The starting design is a 67-residue minibinder that lays two helices and a C-terminal tail against its target, a GAF domain-containing protein from Microbacteriaceae.

Target: MTTIPYATLADASDDALRRLPLILFTVTVHLPGDTEVERVYSTHPEIYPVGGRKKLDPSQSSPIWNEQVVVGQRGYVGSDRAAVREFFFDWATIESLGCDSIINTPVVVEGKTIGTINFLGAQYALTEADLPVALEITEAATSAIERAWRQAG

Starting design: DDDDDDDDDDAFLSREERYERRMIRAIFRVARLIIKQEEKRNGRPLTDEEILEIVRQVVLQYEYWFI

Here is the predicted structure of the unmutated complex.
Amino acid sequence: MTTIPYATLADASDDALRRLPLILFTVTVHLPGDTEVERVYSTHPEIYPVGGRKKLDPSQSSPIWNEQVVVGQRGYVGSDRAAVREFFFDWATIESLGCDSIINTPVVVEGKTIGTINFLGAQYALTEADLPVALEITEAATSAIERAWRQAG
Amino acid sequence: DDDDDDDDDDAFLSREERYERRMIRAIFRVARLIIKQEEKRNGRPLTDEEILEIVRQVVLQYEYWFI
């Protein structure tokens, strides 16, 4: 299937908000060396600001999530508060926006995971049934995210 | 500070310092949101101790942001 790419991350975000029951949409990219990440897009920059760099710290995330999303290049779906709290240490901030469900999709360029798109909504708003649409949006967003990824390094 | 114009031009600050200021503002915005939500849920103002605990939680979690 040929997907027409979004011109910008804002276009990807706008389409995601129309097609999924989202409250929050963010994009993070892995910096050179794959030991740091940078947030390059946020629908709520006053809460999740764009920019800056943070080391990936295995003690702050589940190896299970990393093996599924980053290494295995598969989407993750957490549909309730408990699932979000299991893997996401910033759950109080997530909950402050009314979010209690999440989809993470890997952004893959030439076999390499370069980042993730993070889709968040209210409890049970995002489910496994939404993963195909989230993956379609991710595919269409990949070229815009790749450009941001190259500029972040 | 506060709910003033967030588009301040801080020409003397590095990019990292400007990001840190945005993060500090974000922490306080999140804390205010949580406080407001808790006051609505509880039907009363929060105590100073309750407010401080919320701020501590938000600060700690921003050190470990994931999304």

The binder's first helix runs along target residues Glu46 to Gly52 and reaches the target helix bearing Ala92 and Ser96. Its second helix meets the target around Phe89 to Thr93. The tail ends in Ile67, which sits among target Tyr48, Phe88, Ile94, Asn118 and Leu120. All structures and effects on binding here are computed, so they are plausible estimates and not measurements.

The first variant has glutamate in place of Gln37, which hydrogen-bonds to the backbone of target Ser96. In this model, the mutation appears to leave the binder worse at binding, and no reliable pose emerges. Glutamate cannot donate a hydrogen bond as glutamine does, which may be the cause. The starting design remains the template, the best design so far and the basis for further mutations.

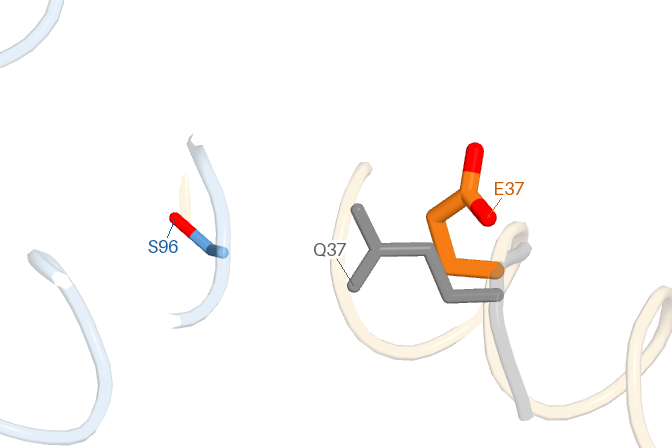
Glutamate (orange) in place of binder Gln37 (gray), beside target Ser96 (blue), with the variant laid onto the template's pose. These views use one predicted model apiece and draw its polar contacts as dashes; some don't hold up in repeat predictions, and the text doesn't count them.

Asparagine in place of Ile67 alters the terminal side chain that nestles against target Tyr48, Phe88, Ile94 and Leu120. This variant is predicted to lose much of its affinity. Its placement becomes uncertain, probably because a small polar amide is a poor filling for a largely hydrophobic pocket.

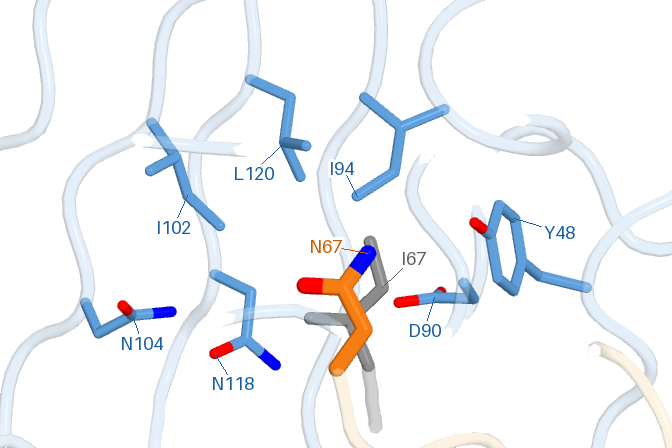
Asparagine in place of binder Ile67, among target residues including Tyr48, Ile94, Asn118 and Leu120.

Next come asparagine in place of Tyr19 and methionine in place of Gln61. The tyrosine lies across target Pro49 to Gly52, while the glutamine rests on target Phe89 to Ala92 and hydrogen-bonds to the Ala92 backbone. Upon these mutations, the complex is expected to form less readily. Asn19 makes no lasting contact, and Met61 touches target Tyr48, Phe89, Asp90 and Thr93 without the hydrogen bond. Binder Arg22, Gln37 and Glu63 lose their hydrogen bonds too, although binder Leu60 now meets target Phe89. Either mutation could have unsettled the interface.

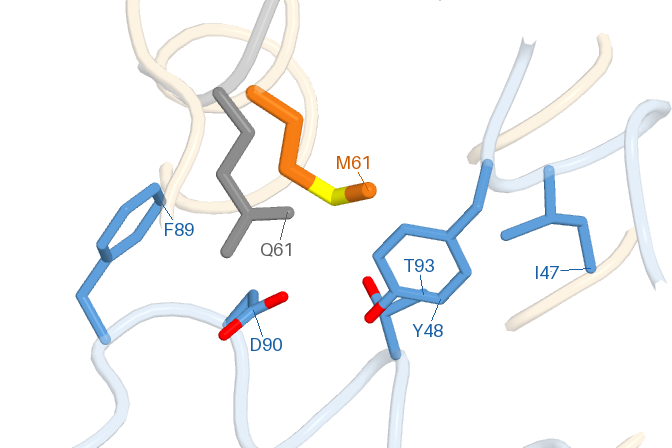
Methionine in place of binder Gln61, near target Tyr48, Phe89, Asp90 and Thr93, with the template laid onto the new pose.

Another variant carries tyrosine in place of Arg29, which leans on target Glu46 and Ile47, and glutamate in place of Leu33, which grazes target Ile47, Ser96 and Leu97. As modelled, the pair appears to weaken binding, and the binder has no well-defined position. Removing a positive charge near target Glu46 and adding a negative one beside hydrophobic side chains could both contribute.

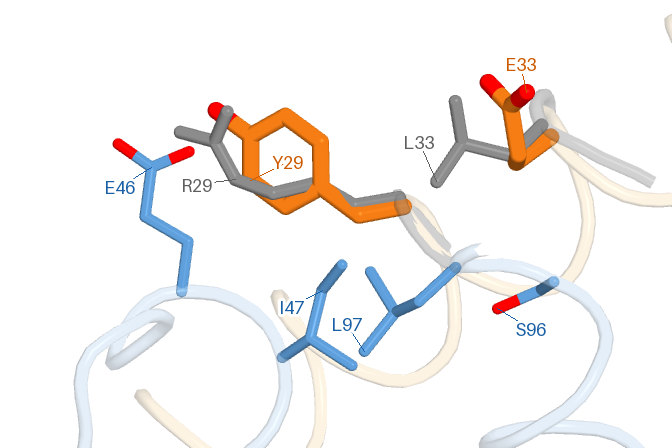
Tyrosine and glutamate in place of binder Arg29 and Leu33, with target Glu46, Ile47, Ser96 and Leu97.

The same positions, facing target Glu46, Ile47 and Ser96, then take tryptophan in place of Arg29 and valine in place of Leu33. The variant is expected to lose a great deal of affinity. There is no trustworthy pose to explain this, but an acid at position 33 is evidently not the only way to upset this stretch of helix.

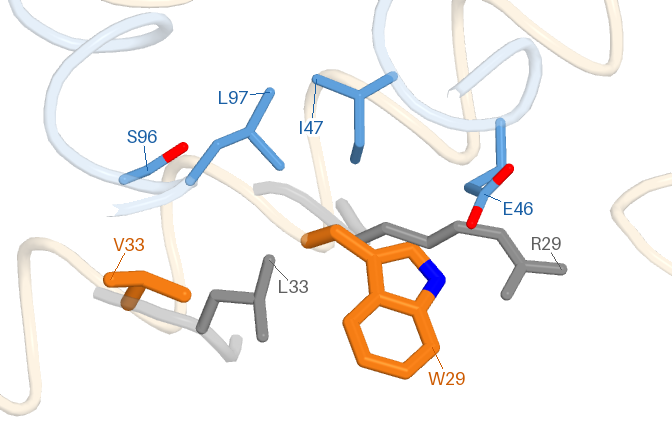
Tryptophan and valine in place of binder Arg29 and Leu33, with target Glu46, Ile47, Ser96 and Leu97.

Glutamate in place of Ala26 changes a first-helix residue that sits against target Ile47 and Pro49. With this mutation, the complex is predicted to form far less readily, and no dependable arrangement is found. A spot that suits a methyl group probably offers neither the room nor the solvation that a carboxylate needs.

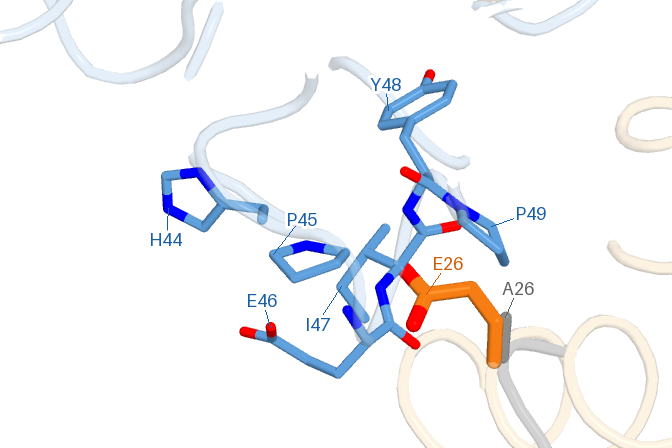
Glutamate in place of binder Ala26, laid onto the template's pose beside target His44 to Pro49.

Phenylalanine in place of Asp2 is paired with leucine in place of Arg21. The aspartate lies in the acidic N-terminal stretch and the arginine in the first helix, and neither has a consistent partner on the target. In this model, the mutations appear to leave the binder better at binding. The new side chains make no steady contact either, so the interface does not explain the gain. This variant becomes the template.

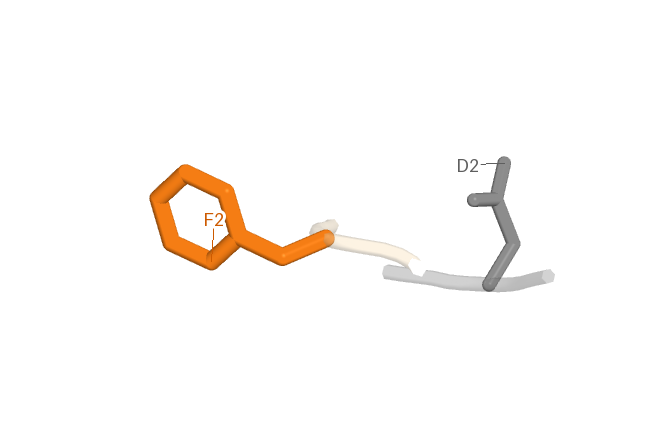
Phenylalanine in place of binder Asp2, with the earlier binder laid onto the new pose and no target residue near enough to draw.

The next variant has valine in place of Arg22 and lysine in place of Gln37. The arginine lies on target Pro49 and hydrogen-bonds to the backbone of target Val50, while the glutamine bonds to that of target Ser96. Predicted affinity falls steeply, and the binder cannot be placed with confidence. Valine has no side-chain donor and lysine differs from glutamine in reach and charge, so the helix may lose its hold at both sites.

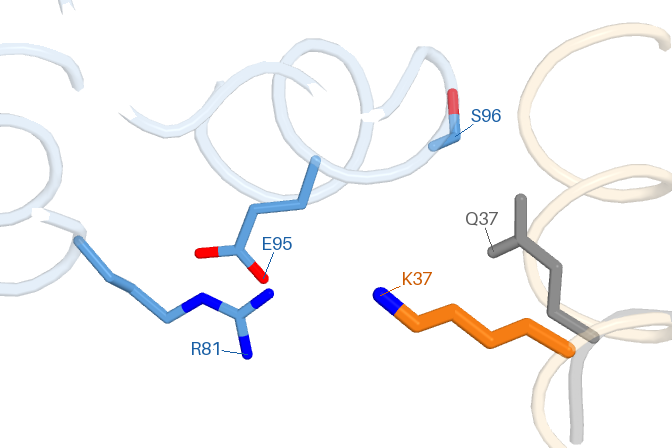
Lysine in place of binder Gln37, laid onto the template's pose near target Arg81, Glu95 and Ser96.

Tyrosine in place of Leu60, which has no regular target contact, comes with phenylalanine in place of Tyr64, which rests on target Gln60 and Phe89. Upon these mutations, the complex is computed to form more readily. Phe64 keeps the same partners, suggesting that the hydroxyl is dispensable, and Tyr60 acquires none. The contacts do not reveal which mutation helps, and both pass into the template.

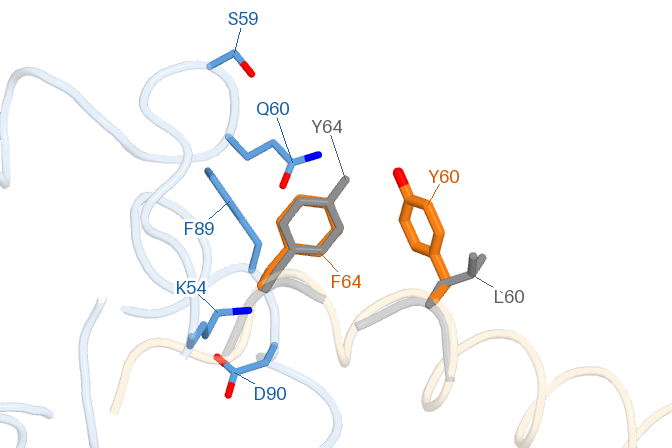
Tyrosine and phenylalanine in place of binder Leu60 and Tyr64, near target Lys54, Gln60 and Phe89.

Methionine in place of Phe66 changes a tail residue that presses against the target's Trp65 and Phe88. In the model, this appears to leave the binder much worse at binding. Met66 only brushes target Thr28, Lys54 and Asp90. Its flexible chain seems not to settle against the aromatic patch, so hydrophobicity alone is probably insufficient here.

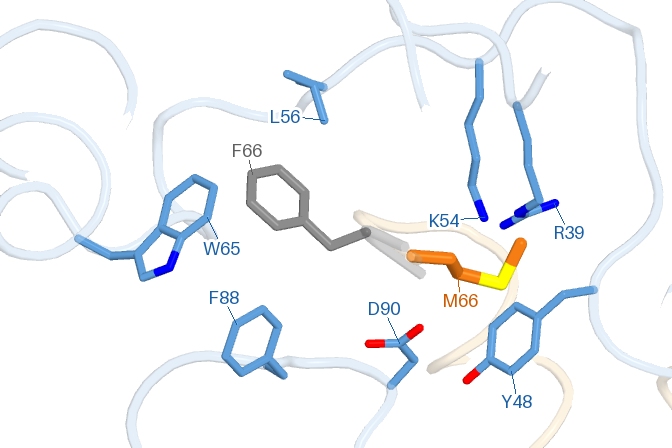
Methionine in place of binder Phe66, with target Lys54, Trp65, Phe88 and Asp90.

Tryptophan in place of Gln61 replaces a residue that, in this template, touches target Asp90 and Trp91 and hydrogen-bonds to the backbone of target Ala92. The variant is predicted to lose affinity heavily and has no clear pose. The indole may be too bulky for this spot at the start of a target helix, and it lacks the amide oxygen that can accept a bond from a backbone NH.

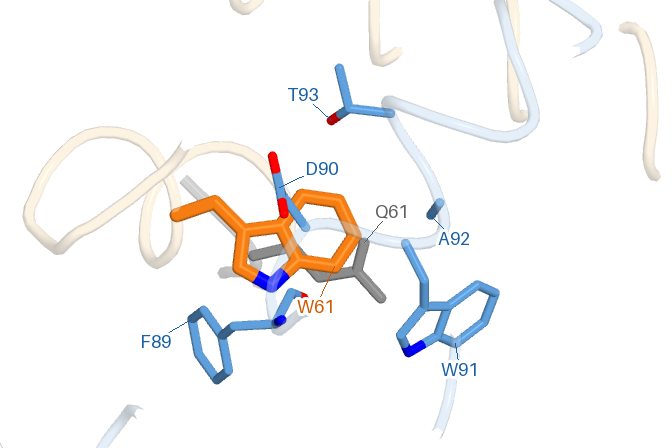
Tryptophan in place of binder Gln61, beside target Phe89 to Thr93.

Threonine in place of Arg29 is combined with phenylalanine in place of Leu33. In the template, the arginine contacts target Glu46 and Ile47, and the leucine contacts target Ser96. After these mutations, the complex is expected to form much less readily. Thr29 reaches only Ile47, and Phe33 stays on Ser96. Binder Tyr62 gains contact with target Thr93, but binder Gln37 loses its hydrogen bond. The cost may come from giving up the attraction to target Glu46, from the new ring crowding Gln37, or from both.

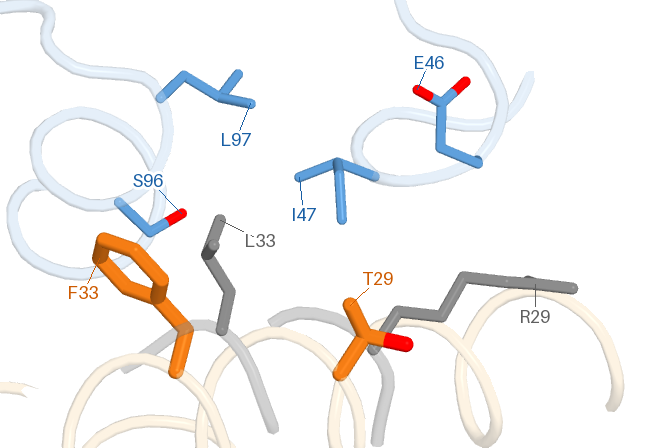
Threonine and phenylalanine in place of binder Arg29 and Leu33, with target Glu46, Ile47, Ser96 and Leu97.

Lysine in place of Arg15, which skims target Glu38 and Gly153, accompanies phenylalanine in place of Gln61, the hydrogen-bond partner of target Ala92. As modelled, the pair appears to weaken binding greatly, leaving no credible pose. Position 61 is the likelier cause, since tryptophan alone there has a similar effect, but a share for the lysine cannot be excluded.

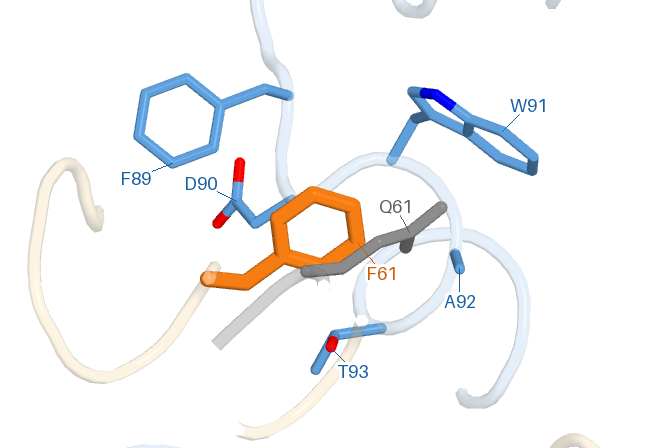
Phenylalanine in place of binder Gln61, beside target Phe89 to Thr93.

Valine in place of Tyr19 exchanges the ring that spans target Pro49, Val50, Gly51 and Gly52. This variant is expected to lose affinity. Val19 touches only Gly51. Glycines leave the backbone exposed as a fairly flat surface, which a broad ring probably covers better than a short side chain such as valine or asparagine.

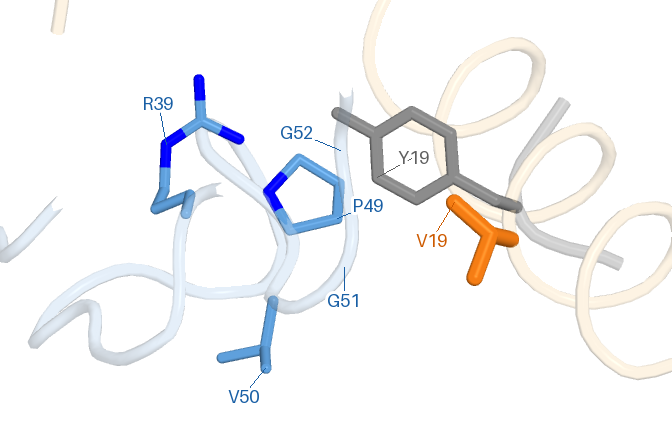
Valine in place of binder Tyr19, with target Arg39 and Pro49 to Gly52.

Another variant puts leucine in place of both Gln61, which engages target Asp90 to Ala92, and Phe64, which lies on target Gln60 and Phe89. Upon this double mutation, the complex is predicted to form far less readily, and its geometry is unresolved. Like the other replacements at position 61, leucine lacks the amide, though losing the ring at position 64 may matter as well.

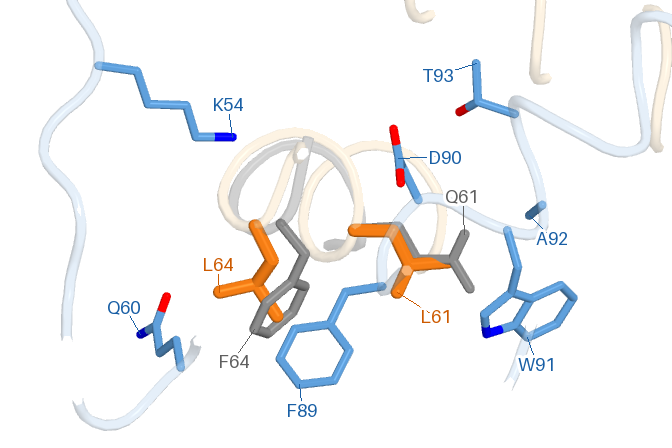
Leucines in place of binder Gln61 and Phe64, near target Gln60 and Phe89 to Thr93.

Lysine in place of Arg29 is tried with valine in place of Ile34. The arginine meets target Glu46 and Ile47, and the isoleucine meets target Ala92 and Ser96. In this model, the mutations appear to leave the binder far worse at binding. Lys29 retains only Ile47, and Val34 scarcely reaches Ala92. Further along, binder Tyr19 loses target Pro49 and Val50, and binder Ala26 also loses Pro49. Both mutations are conservative, but slightly shorter side chains may be enough to change how the whole helix is seated.

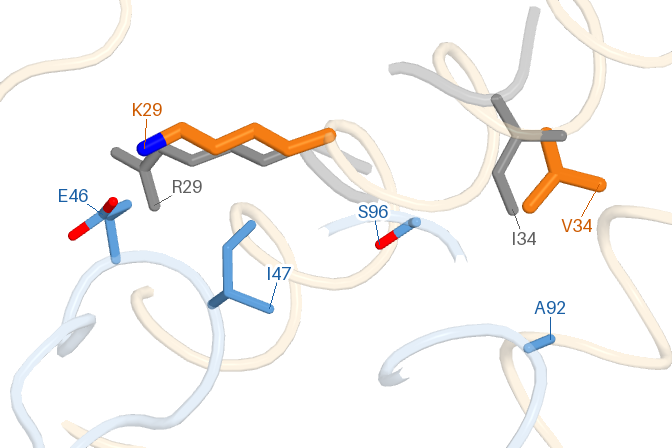
Lysine and valine in place of binder Arg29 and Ile34, with target Glu46, Ile47, Ala92 and Ser96.

Glutamate in place of Phe64 changes the tail's contact with target Gln60 and Phe89. The variant is computed to lose much of its affinity. Glu64 keeps only Phe89. Binder Trp65 trades target Tyr48 and Asp90 for Val37, and binder Ile67 parts from target Phe88, although binder Gln61 gains contact with target Ala92 and a hydrogen bond to the target's Thr93 backbone. A charge in place of the ring seems to shift the tail into a poorer fit.

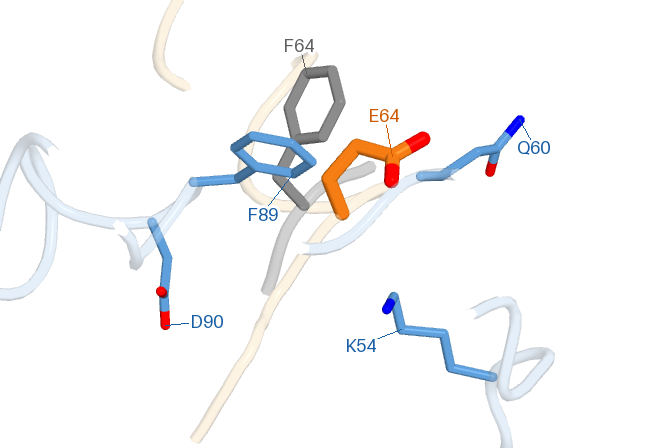
Glutamate in place of binder Phe64, with target Lys54, Gln60, Phe89 and Asp90.

Tyrosine then goes in place of both Gln37, which bonds to the backbone of target Ser96, and Phe64, which sits on target Gln60 and Phe89. With these mutations, the complex is expected to form much less readily. Tyr37 has no stable contact, while Tyr64 keeps the ring's partners and adds target Asp57. Since earlier templates accommodate Tyr64, the lost hydrogen bond at position 37 is the stronger suspect, though the two effects are not separated.

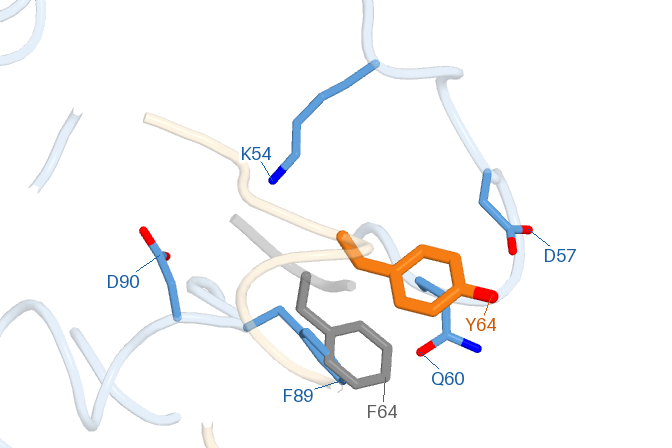
Tyrosine in place of binder Phe64, near target Asp57, Gln60 and Phe89.

Isoleucine in place of Phe66 revisits the residue that faces the target's Trp65 and Phe88. In this model, the mutation appears to leave the binder better at binding, and it is kept. Ile66 holds both aromatic partners and also touches target Ser61. Binder Trp65 moves from target Tyr48 and Asp90 to Val37, and binder Met23 leaves target Pro49. A ring is evidently unnecessary, and a compact, branched side chain may fit this patch more snugly than phenylalanine and more steadily than methionine.

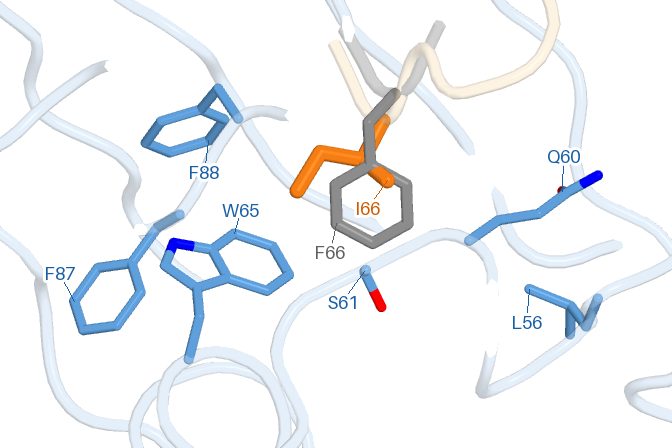
Isoleucine in place of binder Phe66, near target Ser61, Trp65 and Phe88.

This variant is the best design overall, with a confidently modelled interface and far better predicted binding than the starting design. It carries phenylalanine in place of Asp2, leucine in place of Arg21, tyrosine in place of Leu60, phenylalanine in place of Tyr64 and isoleucine in place of Phe66.

Final design: DFDDDDDDDDAFLSREERYELRMIRAIFRVARLIIKQEEKRNGRPLTDEEILEIVRQVVYQYEFWII

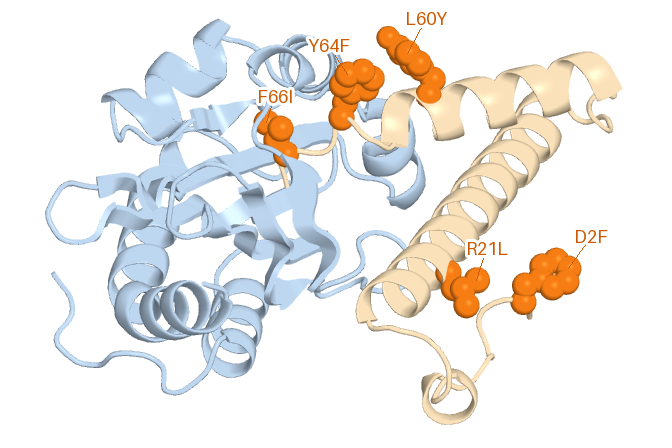
The final complex, with the target pale blue, the binder pale orange and the side chains that differ from the start as orange spheres.

Against this target, the predictions favor a hydrophobic binder tail whose backbone hydrogen-bonds to target Arg39 and Lys54. That means a ring at binder position 64 against target Gln60 and Phe89, isoleucine at 66 against target Trp65 and Phe88, and isoleucine at 67 in the pocket lined by target Tyr48, Ile94 and Leu120. On the first helix they favor a broad ring at 19 over the target's glycines and a small residue at 26 against target Ile47 and Pro49. They also favor glutamines at binder positions 37 and 61, where the target offers its backbone for hydrogen bonding. Binder Arg22, Arg29, Leu33 and Ile34 look worth keeping, although the evidence for them comes only from paired mutations.

The predictions disfavor acids at binder positions 26, 37 and 64, short side chains at 19, nonpolar or aromatic replacements at 61, methionine at 66 and a polar residue such as asparagine at 67.